User: The target is bacterial cytidine deaminase: MTDFDKQALLDAASAARGSAYAPYSKFRVGAALLARDGRVFLGANVENAAYGSTICAERVALPAAVVAGARDFVALAVVGDGDGPVTPCGACRQVLFEFCPQLIVLAGGADGSSRRYLLGADLLPDGFGPIRLNEGQ
The starting design is a 70-residue minibinder: SRIRERYMKKNPFYAAILYFYAANYKKSGSIDLLKLFVDNAKQQFPDYSDEQIEKDAKEFIKEVIEEDKQ

The two are predicted to dock like this:
């Protein structure tokens, strides 16, 4: 599924945001990851008192997809509390890049605003992944 | 809105995913995509019966179509 309703994917991410565990930052984020086979995998951030152990919404959704046998992705929507689009953090960009450097990223805010990015071209240029690892060997 | 609101409070992931599938079915107009959408929903929500998912899918599609008409 490569032609999809972008607003519906953003709406799915926004709905997933309601399941976040964010007592420390009070900033909830939801994610919706679309596989090429048409399945959608949702996630929301799960904070930890040891802040380095916090799991981002994208890192809830991606492993769920992989464990379910989906390895080929088309798009990710990420929606956070607050005004304006929220983009994945650097660690999440790298985790997503491993599987899909050409991933469409739809970043949204609670105000209904959104912005479209390409993961590799816009958010992680010259990213490191399986192709670059093989080239360096 | 009626079925979406019912499930958003109790089963938000289910409501969100089925609505996404219904919106994409409406966009494409393909009956073959309806079958794919129902099969994918059954995989993701194994605790729901096939009959429940098929019924809910039809209701979500109806709701999405009615939203266009206002």
């Amino acid at each position: 599924m490569t032609d999809f309703d972008k607003q519906a994917l953003l709406d799915a991410a926004s709905a997933a945001r309601g399941s976040a565990y964010a007592p420390y930052s009070k900033f909830r984020v939801g994610a919706a990851l679309l596989a090429r086979d048409g399945r959608v995998f949702l996630g929301a951030n799960v904070e930890n008192a040891a802040y380095g152990s916090t799991i981002c919404a994208e890192r809830v959704a991606l492993p769920a997809a992989v464990v379910a046998g989906a390895r080929d992705f088309v798009a990710l929507a990420v929606v956070g509390d607050g005004d304006g689009p929220v983009t994945p953090c650097g660690a999440c960009r790298q985790v997503l890049f491993e599987f899909c450097p050409q991933l469409i990223v739809l970043a949204g805010g609670a105000d209904g605003s959104s912005r479209r990015y390409l993961l590799g071209a816009d958010l992680l240029p010259d990213g490191f992944g399986p192709i670059r690892l093989n080239e360096g060997q | 809105s009626r079925i979406r609101e019912r499930y958003m409070k109790k089963n938000p992931f289910y409501a969100a995913i089925l609505y996404f599938y219904a919106a994409n079915y409406k966009k494409s107009g393909s009956i073959d995509l309806l079958k794919l959408f129902v099969d994918n929903a059954k995989q993701q929500f194994p605790d729901y019966s096939d009959e429940q998912i098929e019924k809910d899918a039809k209701e979500f599609i109806k709701e999405v179509i009615e939203e266009d008409k206002q």
How does it sit?

Reply: Mainly on its second helix, which sets Phe13 and Phe20 against a largely hydrophobic patch of target helix and strand. Its third helix reaches target Asp37, Arg39 and Val40. All structures and binding effects here are computed, not measured.

User: What happens with M8I, A23G, K27R and L33W? Binder Met8 touches target Ala15, Ala23 grazes Asp5 and Ala8, Lys27 engages Asp3, Phe4 and Asp5, and Leu33 has no lasting contact.

Reply: They bring a predicted gain, making this mutant the parent. Ile8 and Gly23 keep the old contacts, Arg27 retains the salt bridge to target Asp3 and hydrogen-bonds to its backbone, and Trp33 reaches target Met1. Binder Pro12 and Phe13 also gain contacts. The added packing may help, but no single change can be credited.

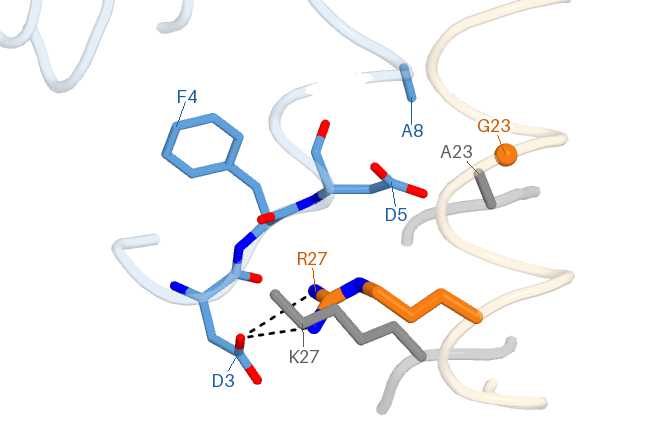
K27R and A23G near target Asp3, Phe4, Asp5 and Ala8, with old side chains gray, new ones orange and target residues blue. Only one of the repeated predictions is pictured each time, with dashes for its possible hydrogen bonds; some don't hold up in repeat predictions, and the text doesn't count them.

User: And R27H, W33N and L36W? Binder Arg27 pairs with target Asp3, Trp33 touches Met1, and Leu36 brushes Met1, Asp37 and Gly38.

Reply: The predicted loss is large. Trp36 lies against target Asp37 through Arg39, but His27 offers Asp3 only a hydrogen bond and Asn33 leaves Met1. Losing the salt bridge and that packing probably outweighs the additions.

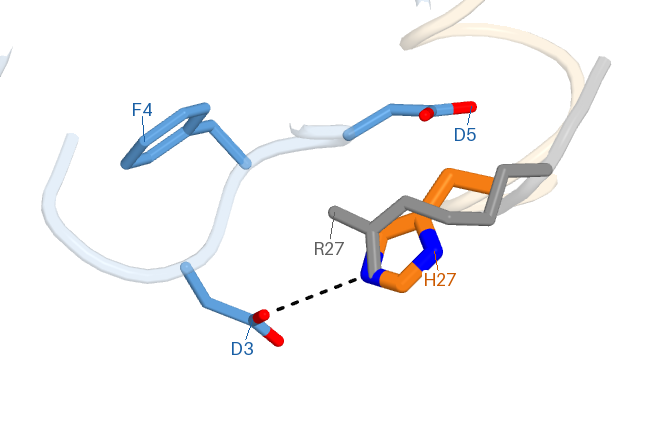
R27H beside target Asp3, Phe4 and Asp5.

User: What about F13V, I17V and F20L? Binder Phe13 and Ile17 share target Leu42, while Phe20 meets Phe4, Ala8, Leu9, Leu34 and Val40.

Reply: This mutant is expected to be a much weaker binder, and it cannot be placed reliably. Smaller side chains may underfill the patch despite being hydrophobic.

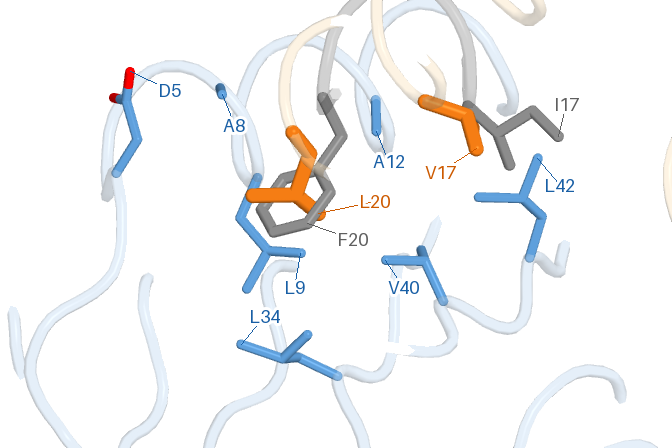
F20L and I17V near target Leu9, Leu34, Val40 and Leu42.

User: How about P12W, N24K and Q43W? Binder Pro12 rests on target Gly18 and Ser19, while Asn24 hydrogen-bonds to the Asp5 backbone and Gln43 to Arg39.

Reply: They are predicted to weaken binding greatly, leaving the pose uncertain. Added bulk and disrupted hydrogen bonds could both contribute.

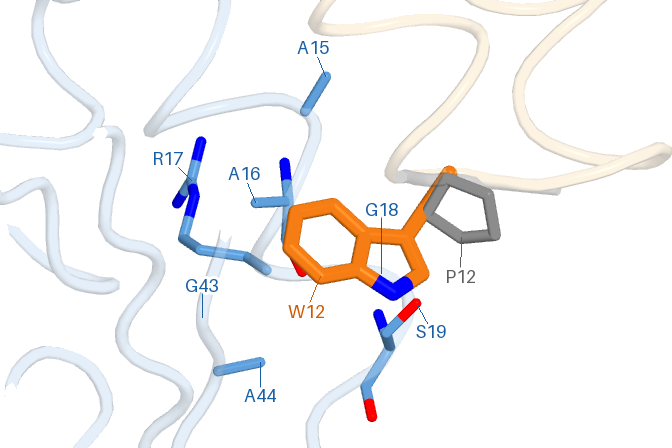
P12W laid onto the parent's pose, near target Gly18 and Ser19.

User: What does Y21E do? Binder Tyr21 hydrogen-bonds to the backbone of target Gly38 and Val40.

Reply: It causes a large predicted loss, with no dependable pose. Glutamate normally cannot donate a hydrogen bond as tyrosine does, and its charge may be costly to bury.

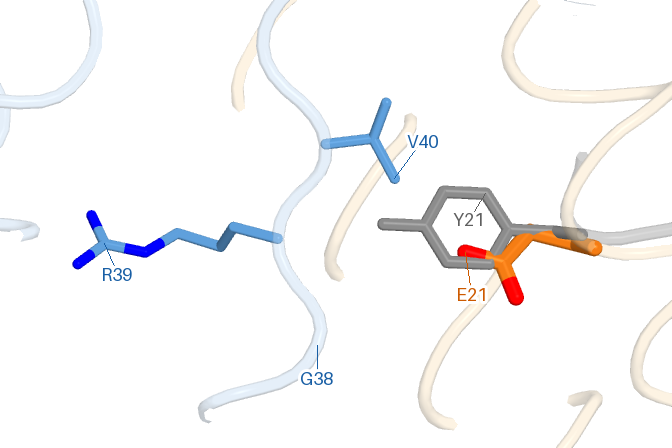
Y21E beside target Gly38, Arg39 and Val40.

User: And F13I? Binder Phe13 covers target Ala16, Ser19, Leu42, Gly43 and Ala44.

Reply: Expect a far weaker binder, whose placement is unresolved. Branched isoleucine probably cannot match a flat ring's fit against these mostly small residues.

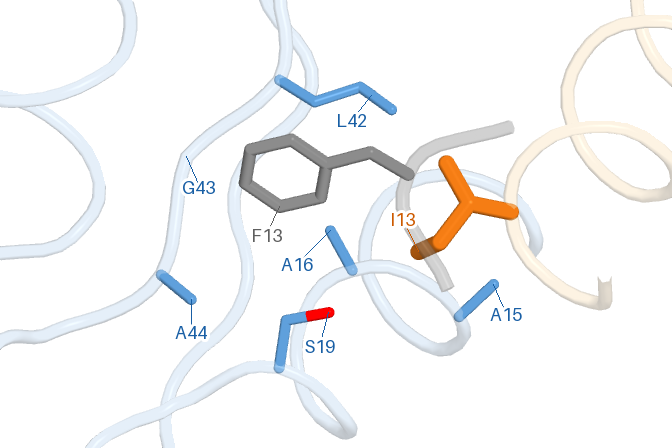
F13I near target Ala16, Ser19 and Leu42.

User: Consider F13L, F20K and Q43W, replacing both binder rings on the hydrophobic patch and the partner of target Arg39.

Reply: The result is a large predicted loss without a clear pose. Lysine among nonpolar target residues is a plausible cause, though it is not isolated.

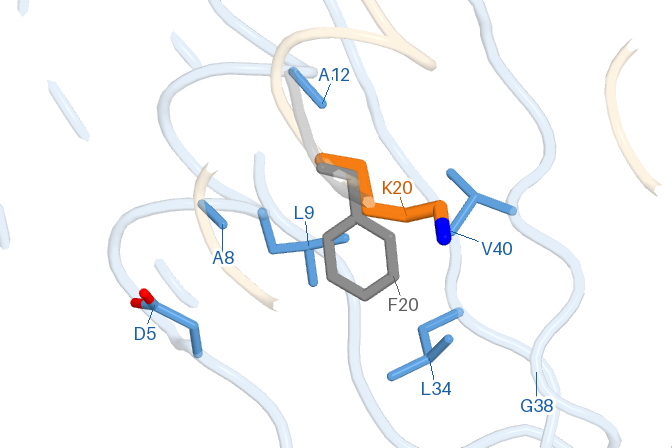
F20K laid onto the parent's pose, near target Leu9, Leu34 and Val40.

User: What about G23L? Binder Gly23 only skims target Asp5 and Ala8.

Reply: It is predicted to weaken binding sharply. Leu23 presses against target Ala8, while binder Pro12 loses Gly18 and Ser19, and Phe13 loses Ala44. Leucine may lever the helix away where alanine and glycine fit.

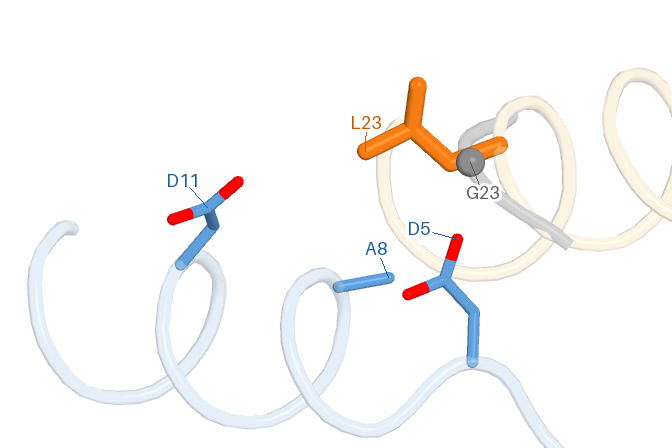
G23L beside target Asp5, Ala8 and Asp11.

User: And F13L, A16L, F20V and R27K? Besides both rings and the partner of target Asp3, this replaces binder Ala16, which touches target Ala12, Ala16 and Leu42.

Reply: A large predicted loss follows, and no convincing pose emerges. Leu16 may crowd the target helix while the missing rings leave gaps.

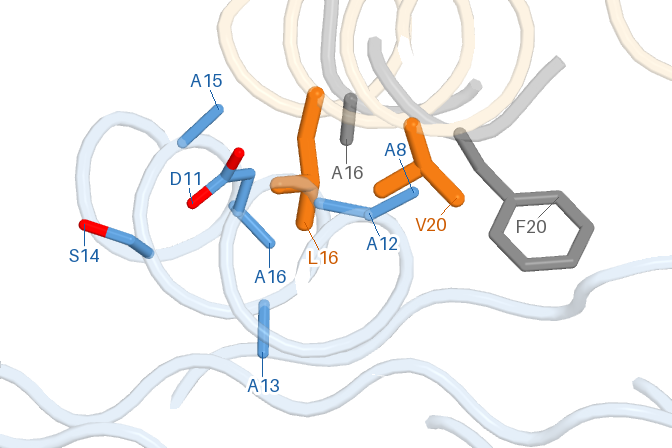
F20V and A16L laid onto the parent's pose, near target Ala8, Ala12 and Ala16.

User: How does F13Q fare, replacing the ring that spans target Ser19 and Leu42?

Reply: It gives a predicted loss, though a smaller one than isoleucine. Gln13 keeps Leu42 and hydrogen-bonds to Ser19, perhaps partly offsetting the lost packing.

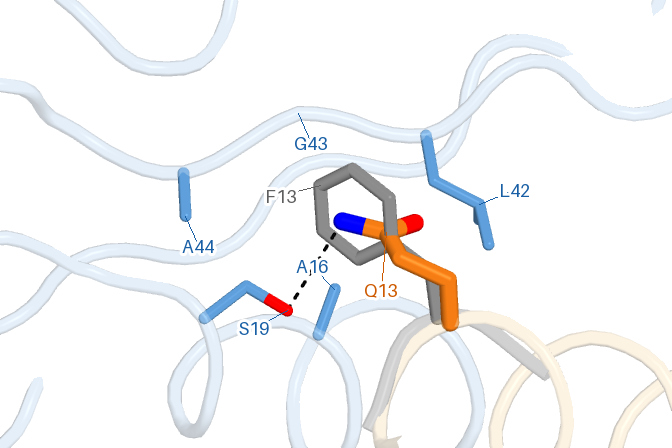
F13Q beside target Ser19 and Leu42.

User: And F13H, against the same target residues?

Reply: Histidine is predicted to weaken binding greatly, with no trustworthy pose. A smaller, more polar ring apparently cannot stand in for phenylalanine.

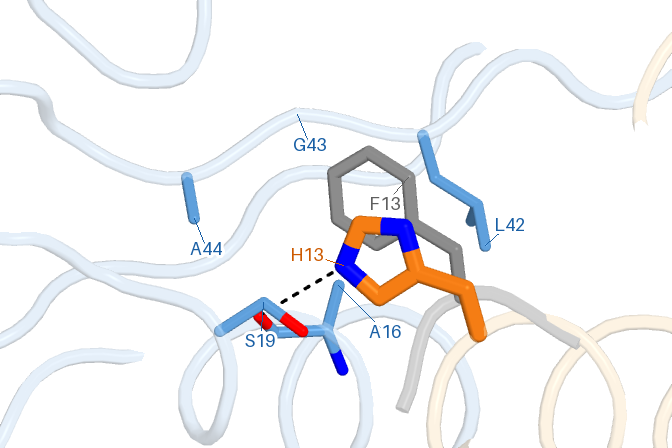
F13H near target Ala16, Ser19 and Leu42.

User: What about L36Y, where binder Leu36 lightly contacts target Met1, Asp37 and Gly38?

Reply: This mutant is expected to be a weaker binder. Tyr36 settles against Met1, so the contacts do not explain the loss.

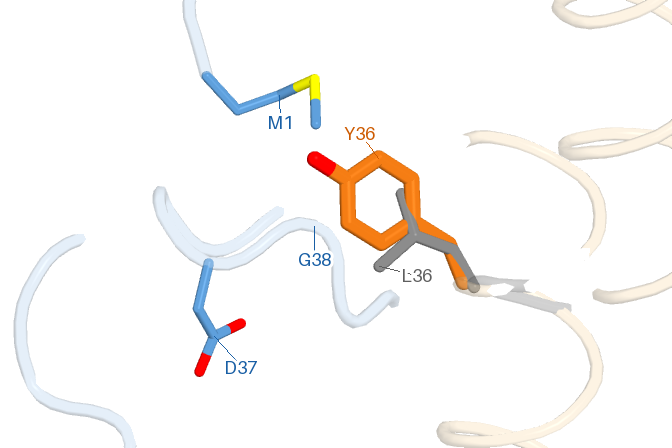
L36Y beside target Met1, Asp37 and Gly38.

User: Take P12S, N24H, R27Y and W33F. The old residues' target partners include Ser19, Asp5, Asp3 and Met1, respectively.

Reply: Together they produce a large predicted loss and an uncertain placement. Tyrosine cannot keep the salt bridge, but any of the changes could contribute.

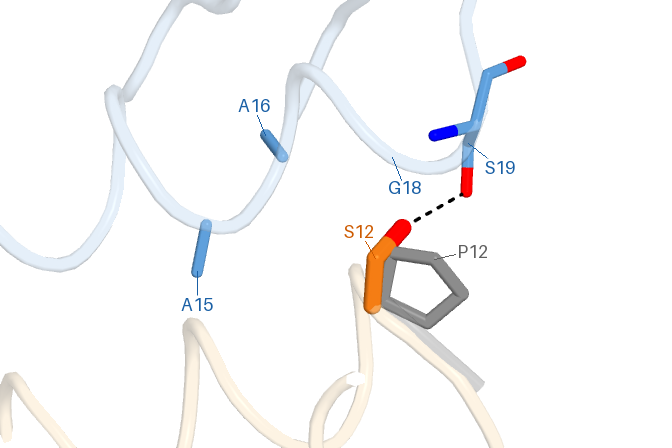
P12S near target Gly18 and Ser19.

User: And F13D, N24Q, R27K and L36K? These positions meet target Leu42, Asp5, Asp3 and, faintly, Asp37.

Reply: Binding is predicted to weaken severely, and the pose is undefined. Burying aspartate in the ring's place is one likely penalty.

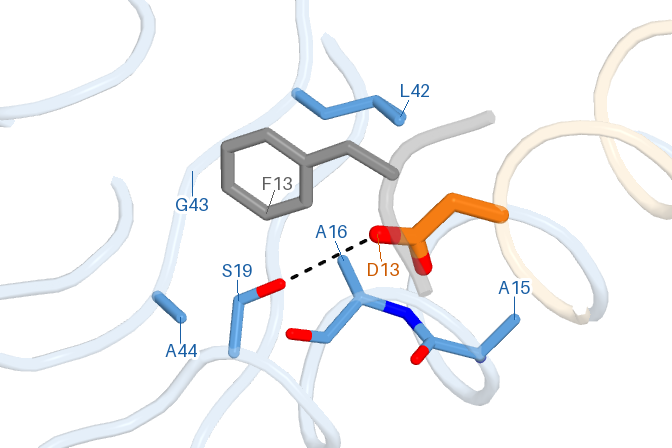
F13D near target Ala16, Ser19 and Leu42.

User: What does D47Q do? Binder Asp47 sits in a loop without persistent target contact.

Reply: It is predicted to strengthen binding, and this mutant becomes the parent. Gln47 has no lasting contact either, so the interface offers no direct explanation.

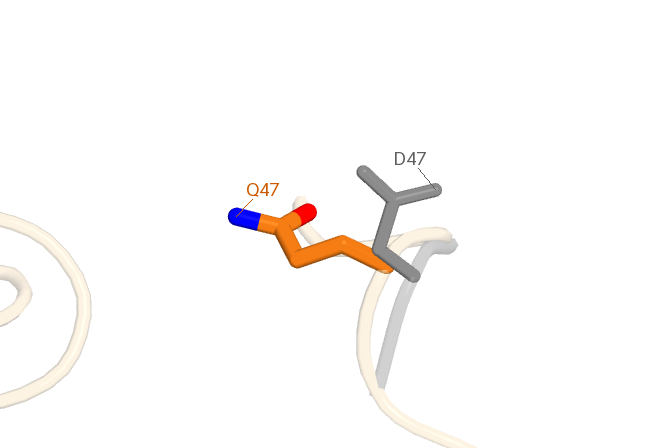
D47Q, with no target residue close enough to draw.

User: How about I8A, F13Y, Y19D and Q43R? Binder Ile8 touches target Ala15, Phe13 covers Leu42, Tyr19 meets Asp11 and Ala15, and Gln43 bonds to Arg39.

Reply: The predicted loss is large, with no reliable pose. Asp19 and Arg43 may be repelled by target Asp11 and Arg39, and the Tyr13 hydroxyl may fit poorly.

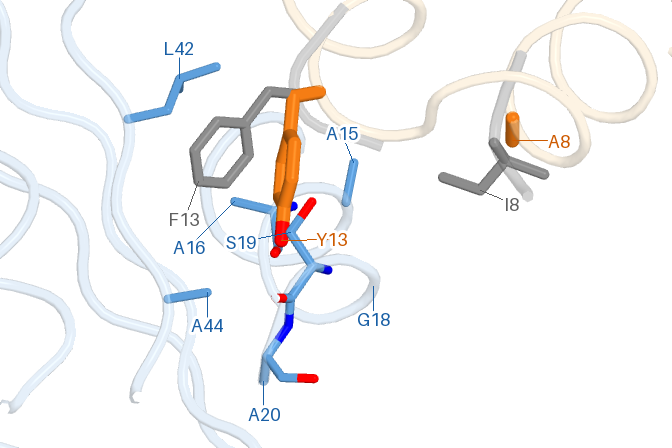
F13Y and I8A laid onto the parent's pose, near target Ala15, Ser19 and Leu42.

User: And Y19M, Y25F and S28T? Binder Tyr19 lies on target Asp11 and Ala15, while Tyr25 and Ser28 lack stable target contacts.

Reply: This mutant is expected to be a stronger binder and becomes the parent. Met19 keeps the same partners, and Phe25 and Thr28 gain none. Flexible methionine might fit better, but the contacts do not reveal which change helps.

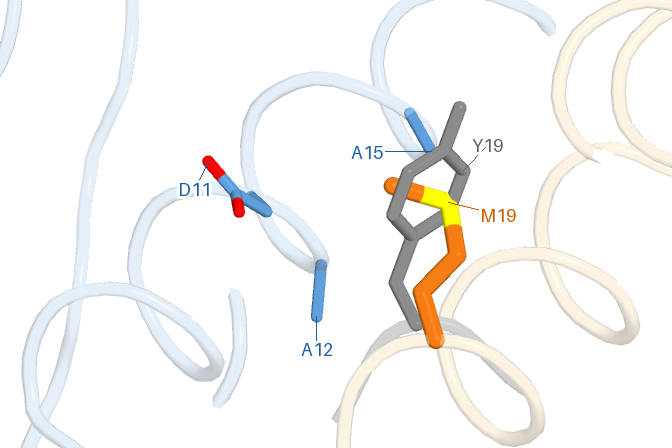
Y19M beside target Asp11, Ala12 and Ala15.

User: Which design is best overall?

Reply: The one carrying M8I, Y19M, A23G, Y25F, K27R, S28T, L33W and D47Q, a large predicted gain over the start: SRIRERYIKKNPFYAAILMFYAGNFKRTGSIDWLKLFVDNAKQQFPQYSDEQIEKDAKEFIKEVIEEDKQ

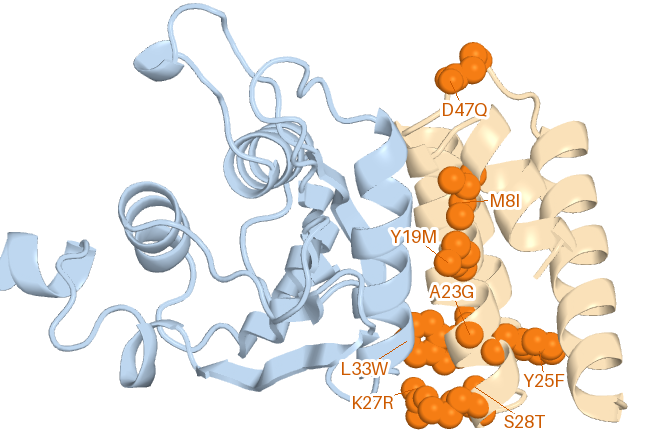
The final complex, with the target pale blue, the binder pale orange and changed side chains as orange spheres.

User: What does this target want from a binder?

Reply: The predictions favor a closely fitting helix with Phe13 over target Ser19 and Leu42, Tyr21 hydrogen-bonding to the strand backbone, and a tiny residue at 23. Single changes support each of these.

With less direct evidence, they favor binder Phe20 and Ile17 on the hydrophobic patch, compact Pro12 and Ala16, and uncharged side chains at 8 and 19 against target Ala15. Around that core, binder Asn24 and Arg27 suit target Asp5 and Asp3, Trp33 covers Met1 and Phe4, and the amides at 40, 43 and 44 hydrogen-bond to target Arg39 or Val40.

They disfavor replacing binder Phe13, adding bulk at 23, putting tyrosine at 36 or glutamate at 21, and probably placing any charge on the hydrophobic patch.